Mutating a minibinder against a Beta/Gamma crystallin from Allokutzneria

Target sequence: MKTVRAAAAVAVSLGLVLAGTPASAAPRLNCVKTKDSSEFLGRRAHAENTCAGTVSVKFVIDFDFDSDWRDVARGKKTSWGYQPLKARLDKVLIKYKGKDYVNEH

Starting binder sequence: SLEEEYEKLLEELVEMLKKAYEELKDSDDFDEEIRKRIIEFFEKKYGKEVVKENLKITFKDDDEDDEYNIIITIGIGGFGFPFRFPLPRPKKHQ

A model of the two together, with the target as the first chain:
Amino acid sequence: MKTVRAAAAVAVSLGLVLAGTPASAAPRLNCVKTKDSSEFLGRRAHAENTCAGTVSVKFVIDFDFDSDWRDVARGKKTSWGYQPLKARLDKVLIKYKGKDYVNEH
Amino acid sequence: SLEEEYEKLLEELVEMLKKAYEELKDSDDFDEEIRKRIIEFFEKKYGKEVVKENLKITFKDDDEDDEYNIIITIGIGGFGFPFRFPLPRPKKHQ
């Protein structure tokens, strides 16, 4: 577990946990290729949609801003920047054809 | 150490920015209001003279990546390194 996220997520997010986190983990969606990489002014999370239809993705970042949900059409990509100090890509939340998926990182 | 102090500064700045974003994201004056919050943050830490001479704040709207970036530089004698803080696009920039 990421240490800084744990302090904020556990203590402050007691309300978020009580507000109904899912009971079971969502599966990975392998037709959405997700990764992160270094760049000049920070780091960047990437999602490439190789699925047959449009997905929605949200990048969840430890110790920096999460992205909004954004739609990614078939064959397209999206990305999200974050700071290089302590911040890390935690997971990518994905919606596809009415189902929820999580690509863990 | 200088590194530990810098990391603490960035952590505090990110937390302030997250709070400010939630308060300001629907404002017609987002850019000016969040600029004021950033200026106040650094003035409390370093005083008005240091901020006047050394703080730069730039806004960049990145349509390709669907993010709104705040670029903040603070440093003595112009040697500051810029830091980019991406945010979800506020309502004014949607």

All structures and binding outcomes described here were computed, and none was measured.

The first mutant carried L10F and D66Y and was predicted to bind the target about as well as the starting design. In the binder's first helix, F10 lay against target L85 just as leucine had. In the second strand, Y66 rested against target R70, replacing a backbone hydrogen bond to that residue, and binder P88 gained contact with target F65. The aromatic rings appeared to be tolerated without net benefit, so the starting design remained the template.

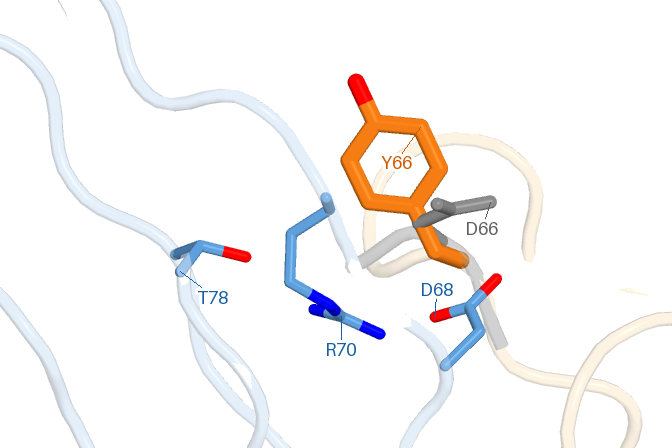
D66Y near target D68, R70 and T78, with the old side chain in gray, the new one in orange and target residues in blue. Each close-up shows one of several predicted models, with close polar atoms joined by dashes; the discussion ignores those that don't recur across predictions.

For Y21F, F83L and F85Y together, the binding call was a predicted weakening relative to the template. Binder Y21 had covered target F65, while F85 lay against target Q83 and F83 only grazed it. The mutations removed one hydroxyl, added another and shrank a side chain. Modest as they were, the mutant could not be placed reliably on the target, leaving the cause unclear. It was dropped.

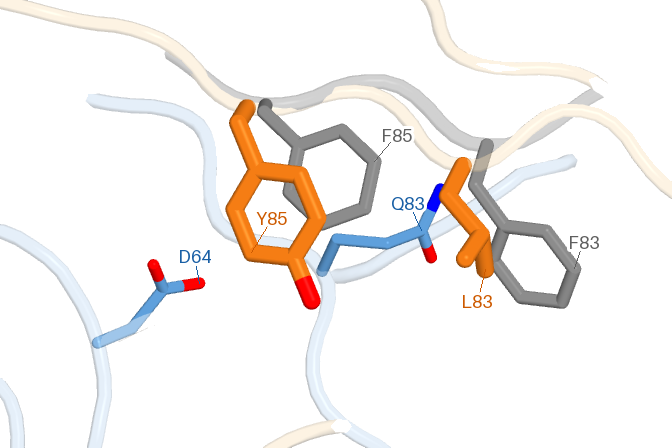
F85Y and F83L with target D64 and Q83.

With E67W and R84T in place, predicted binding fell. Binder E67, in the second strand, had formed a salt bridge with target R44, touched W80 and hydrogen-bonded to the G81 backbone. Binder R84 had paired with target E39, though it also sat near the like-charged R44. No dependable complex emerged. Neither replacement can form a salt bridge, which may have outweighed any relief from repulsion. The template was kept.

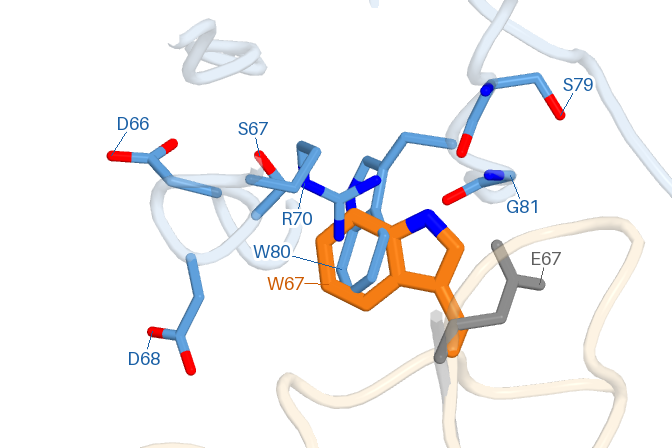
E67W, laid onto the earlier design's pose, with target residues including D68, R70, W80 and G81.

Per the model, L17V with E67P probably impaired recognition of the target. Binder L17 had reached from the first helix to target F65, and the shorter valine may have fallen short of that ring. Proline removed the charge facing target R44 and also fits poorly within a strand. The binding geometry was too uncertain to test either explanation, and both mutations were discarded.

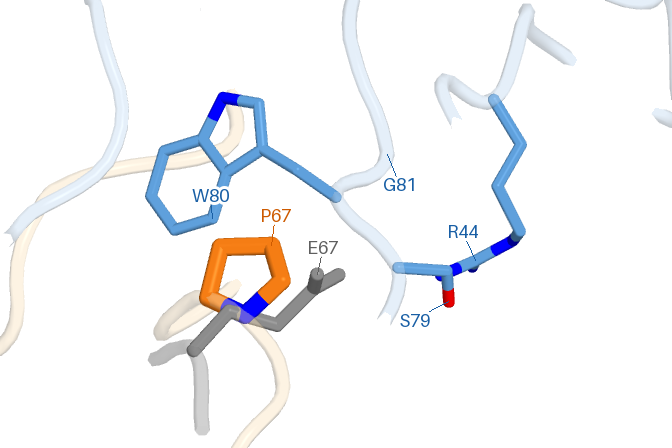
E67P with target R44, S79, W80 and G81.

The E11Q, P86F, P88K variant was predicted to bind worse. Binder E11 had made a salt bridge with target K86. Binder P86 had fitted against target W80, G81 and Y82, and P88 against D68 and W80. The model could not settle on a complex. Exchanging two compact, rigid prolines for larger side chains may have spoiled the fit around target W80, though the three mutations were not separated. None was retained.

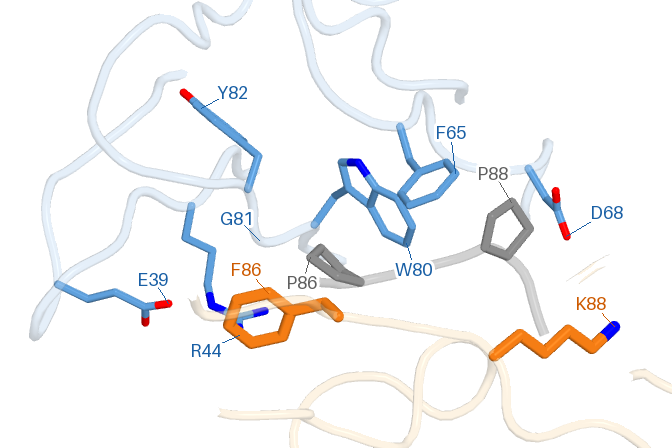
P86F and P88K with target residues including F65, D68, W80, G81 and Y82.

The computed call for K18N, F83W and P88A was weaker binding than the template. Binder K18 had stretched along target D64 and F65 and hydrogen-bonded to the D64 backbone, a reach that asparagine probably lacks. Alanine offered target D68 and W80 less surface than proline, and tryptophan added bulk where the binder had hardly met target Q83. Without a trustworthy pose these remained possibilities only, and the template stood.

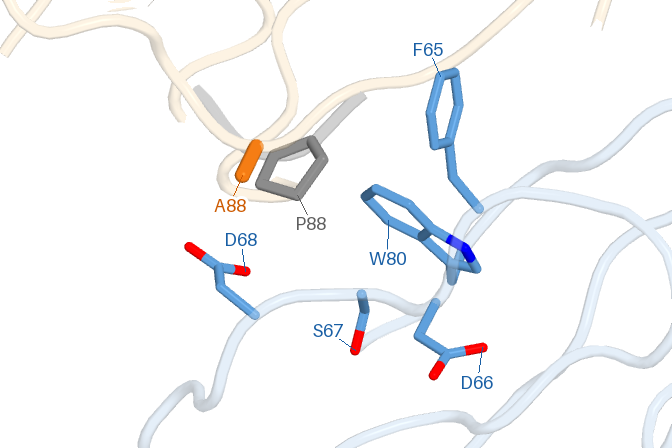
P88A with target F65, D66, S67, D68 and W80.

With E11L, P82I and F85H in place, predicted binding rose greatly. Where binder F85 had lain against target Q83, H85 hydrogen-bonded to target D64 and contacted D64, F65 and Y82. Histidine offers both a flat ring and a hydrogen-bond donor, which plausibly suited an acidic residue among aromatics. Binder L11 still touched target K86 without the salt bridge, and I82 made no lasting contact where proline had brushed target L41.

Elsewhere, binder E7 met target L85, P88 met target F65, and the R89 backbone bonded to target D68. Binder K18 and D66 each lost a hydrogen bond, and binder D65 lost its salt bridge to target R44. H85 offered the clearest explanation for the gain but was not tested alone. All three mutations entered the template.

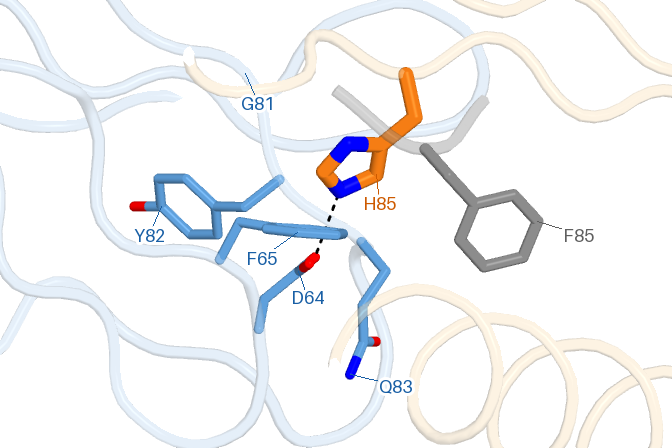
F85H with target D64, F65, G81, Y82 and Q83.

According to the model, R35K, E67D and H85F together probably impaired recognition severely. Binder R35, in the second helix, had no regular target contact. Aspartate at 67 kept the charge but shortened the reach toward target R44, and phenylalanine at 85 could not donate a hydrogen bond to target D64. Either loss might explain why no reliable complex was found. The mutant was set aside.

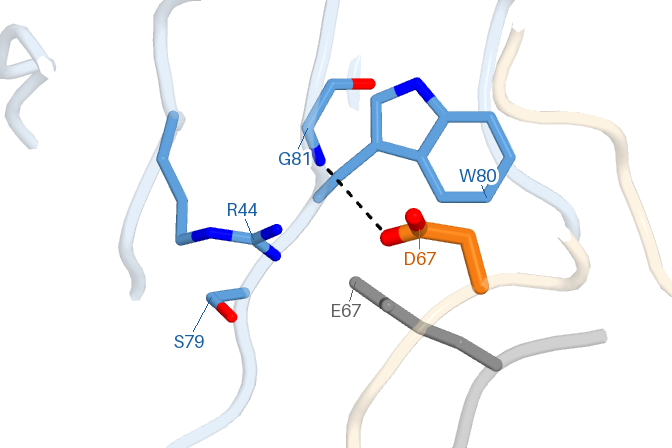
E67D with target R44, S79, W80 and G81.

The E7P, E67A, R89P variant was expected to bind far worse. Binder E7 had rested on target L85, E67 had paired with target R44, and the R89 backbone had bonded to target D68. Alanine removed the charge, while proline lacks a backbone NH and could have disturbed both the first helix and the loop at 89. The mutant's position on the target was unresolved, and it was not carried forward.

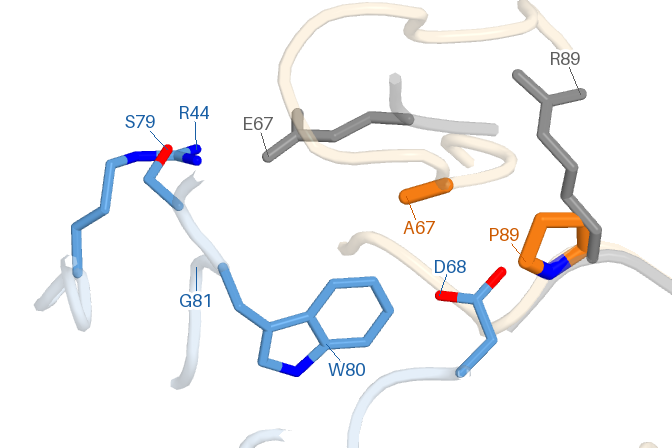
E67A and R89P, laid onto the earlier design's pose, with target R44, D68, W80 and G81.

For E49K with R89W, the predicted call was improved binding relative to the template. Position 49, in the binder's third helix, stayed clear of the target, and W89 only skimmed target D68, losing the backbone hydrogen bond. The gains lay in the first helix, where binder E7 now touched target P84 and hydrogen-bonded to the backbone of L85 and K86. Binder L10 left target L85, and L11 left target K86. The mutated residues' own contacts did not explain the improvement, which may have come from this reseating of the helix. The mutant became the template.

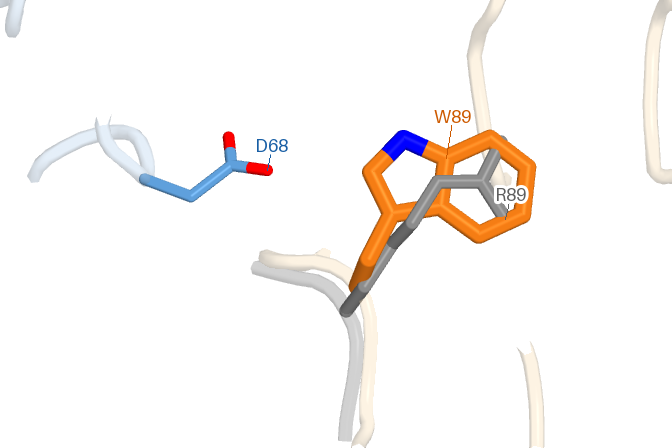
R89W with target D68.

With L2E and K49E in place, modelled binding fell sharply. Neither binder position held a steady target contact before or after, yet the pose shifted, parting binder L10 from target Q83 and binder I82 from target L41. Both mutations added negative charge to an already acidic binder, and L2E removed a hydrophobic side chain from the start of the first helix. An indirect effect on the fold or its placement seemed possible. Both were rejected.

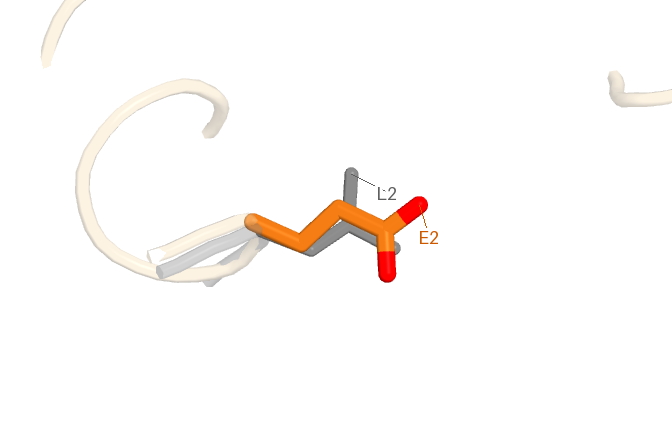
L2E, with the old binder laid onto the new pose and no target residue near enough to draw.

In the model, L2E, E53K and W89R together probably impaired recognition. Binder positions 2 and 53, in the first and third helices, remained away from the target, and R89 met target D68 as lightly as tryptophan had. The contacts did not account for the decline, and the template was unchanged.

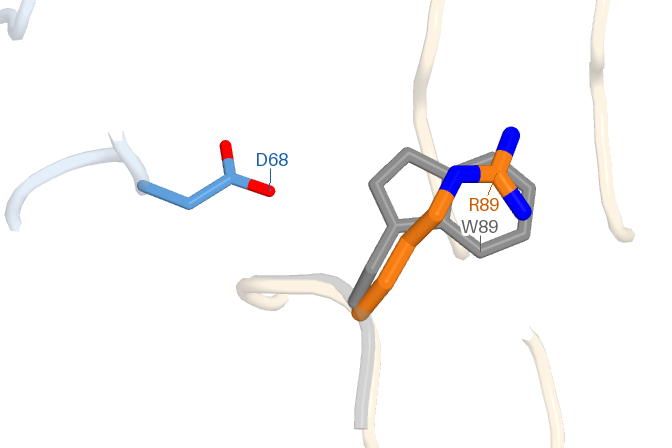
W89R with target D68.

The variant with only L2E and E53K was predicted to bind far worse than the template. Again neither residue engaged the target, although binder V14 lost contact with target P84. L2E was common to this mutant and the previous two, which made it a suspect, perhaps through the seating of the first helix, but it was never tried alone. The loss had been smaller with W89R included, so tryptophan at 89 was evidently not preferred in every background. This mutant was also dropped.

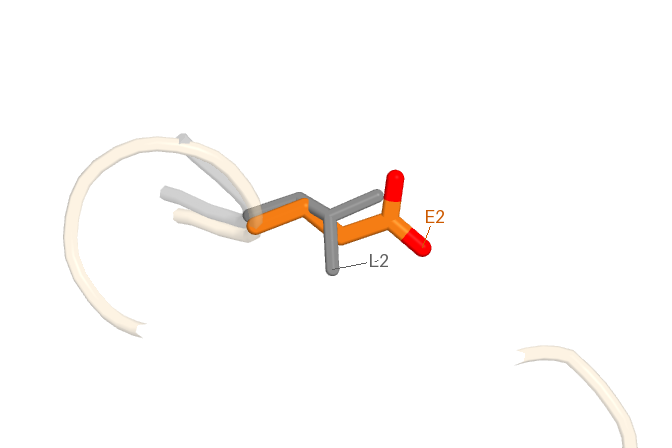
L2E in the old binder laid onto the new pose, with no target residue within drawing range.

The computed call for F83R, R84H and P88E was greatly weakened binding. Binder F83 had been marginal to the interface, the R84 backbone had bonded to target Q83, and P88 had nestled against target F65, D68 and W80. Glutamate at 88 would bring a negative charge beside an aspartate and two aromatic rings, a likely mismatch. No convincing complex was available to confirm this or to clear the two strand mutations. The template was retained.

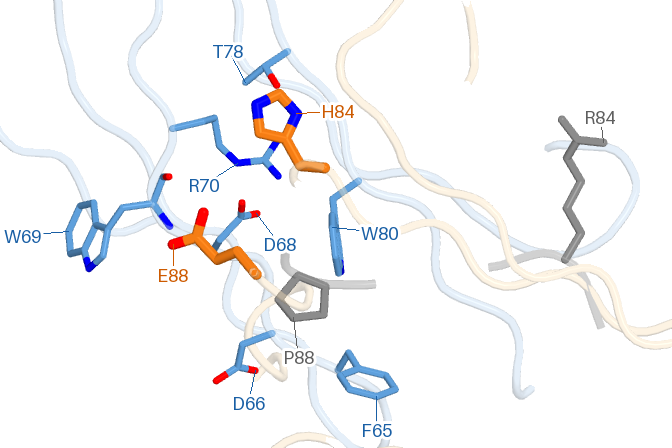
P88E and R84H, laid onto the earlier design's pose, with target residues including F65, D66, D68 and W80.

With L17Q and E67T in place, predicted binding dropped steeply. Glutamine put a polar amide where binder L17 had covered target F65. Threonine is well suited to strands but could not replace the salt bridge to target R44. The model gave no firm placement, so the loss could not be assigned to either mutation, and neither was kept.

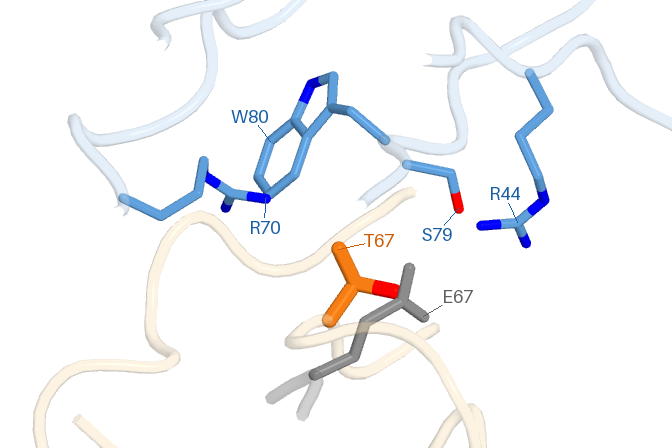
E67T with target R44, R70, S79 and W80.

Per the model, V14L with W89R probably impaired recognition. Binder V14 had sat against target D64 and P84, whereas the larger leucine touched D64, F65 and Q83. Binder R89 regained its backbone bond to target D68 and L10 returned to target L85, but E7 lost target P84 and both hydrogen bonds to the L85 and K86 backbone. Leucine may have displaced the helix. Alternatively, the reversion at 89 may have been responsible, since those E7 bonds had first appeared in the mutant that introduced W89. The template stayed.

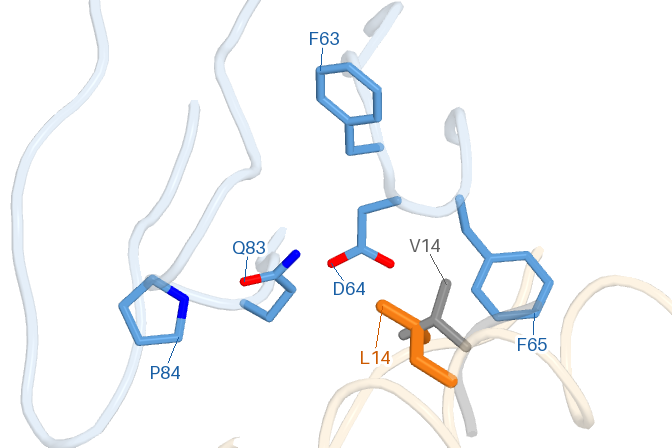
V14L with target F63, D64, F65, Q83 and P84.

The L17F, E67Y, P86Y variant was predicted to bind far worse. It put aromatic rings where binder L17 had met target F65, E67 had paired with target R44, and P86 had lain close against target W80 and G81. Crowding and the lost charge were plausible causes, though no credible pose was obtained. It was discarded.

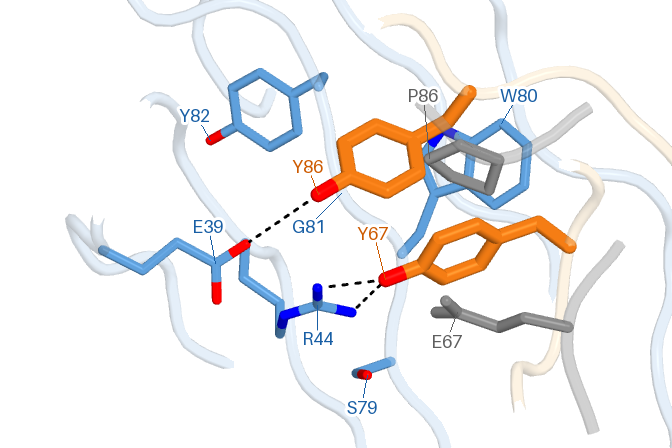
P86Y and E67Y with target residues including R44, W80, G81 and Y82.

The best design overall carried E11L, E49K, P82I, F85H and R89W. It was predicted to bind far better than the start, and its interface was modelled with confidence.

Final binder sequence: SLEEEYEKLLLELVEMLKKAYEELKDSDDFDEEIRKRIIEFFEKKYGKKVVKENLKITFKDDDEDDEYNIIITIGIGGFGFIFRHPLPWPKKHQ

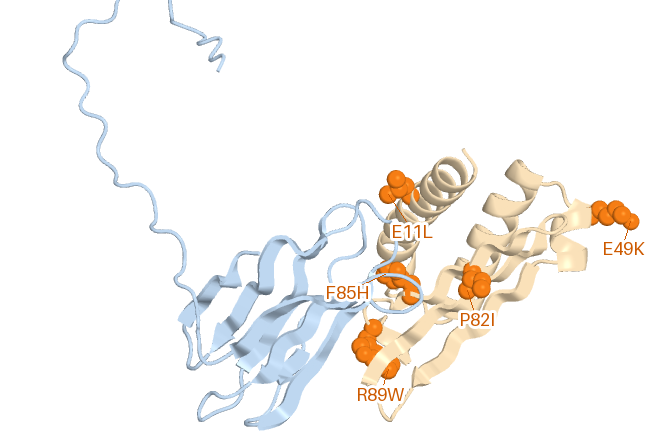
The final complex, with the target in pale blue, the binder in pale orange and side chains that differ from the start as orange spheres.

Taken together, the predictions favored a binder that surrounded target F65 with nonpolar surface, supplied by L17, Y21, L87, P88 and the long side chain of K18. At neighboring target D64 they favored hydrogen-bonding partners, namely histidine at binder position 85 and lysine at 18. Target R44 appeared to want a full-length glutamate at binder 67, and the surface around target W80 compact prolines at 86 and 88.

In the favored design, binder L10, L11 and V14 gathered around target P84, and E7 bonded to the backbone just beyond it. Binder I82 covered target L41, and the backbones of I82 and R84 bonded to target Q83. The starting salt bridges to target K86 and E39 appeared dispensable.

The predictions disfavored mutants that replaced binder E67, even with aspartate, changed L17, put bulky rings at 86, exchanged P88 for alanine or a charged residue, or carried L2E away from the interface. Every mutation came with others, so these preferences were inferred from combinations.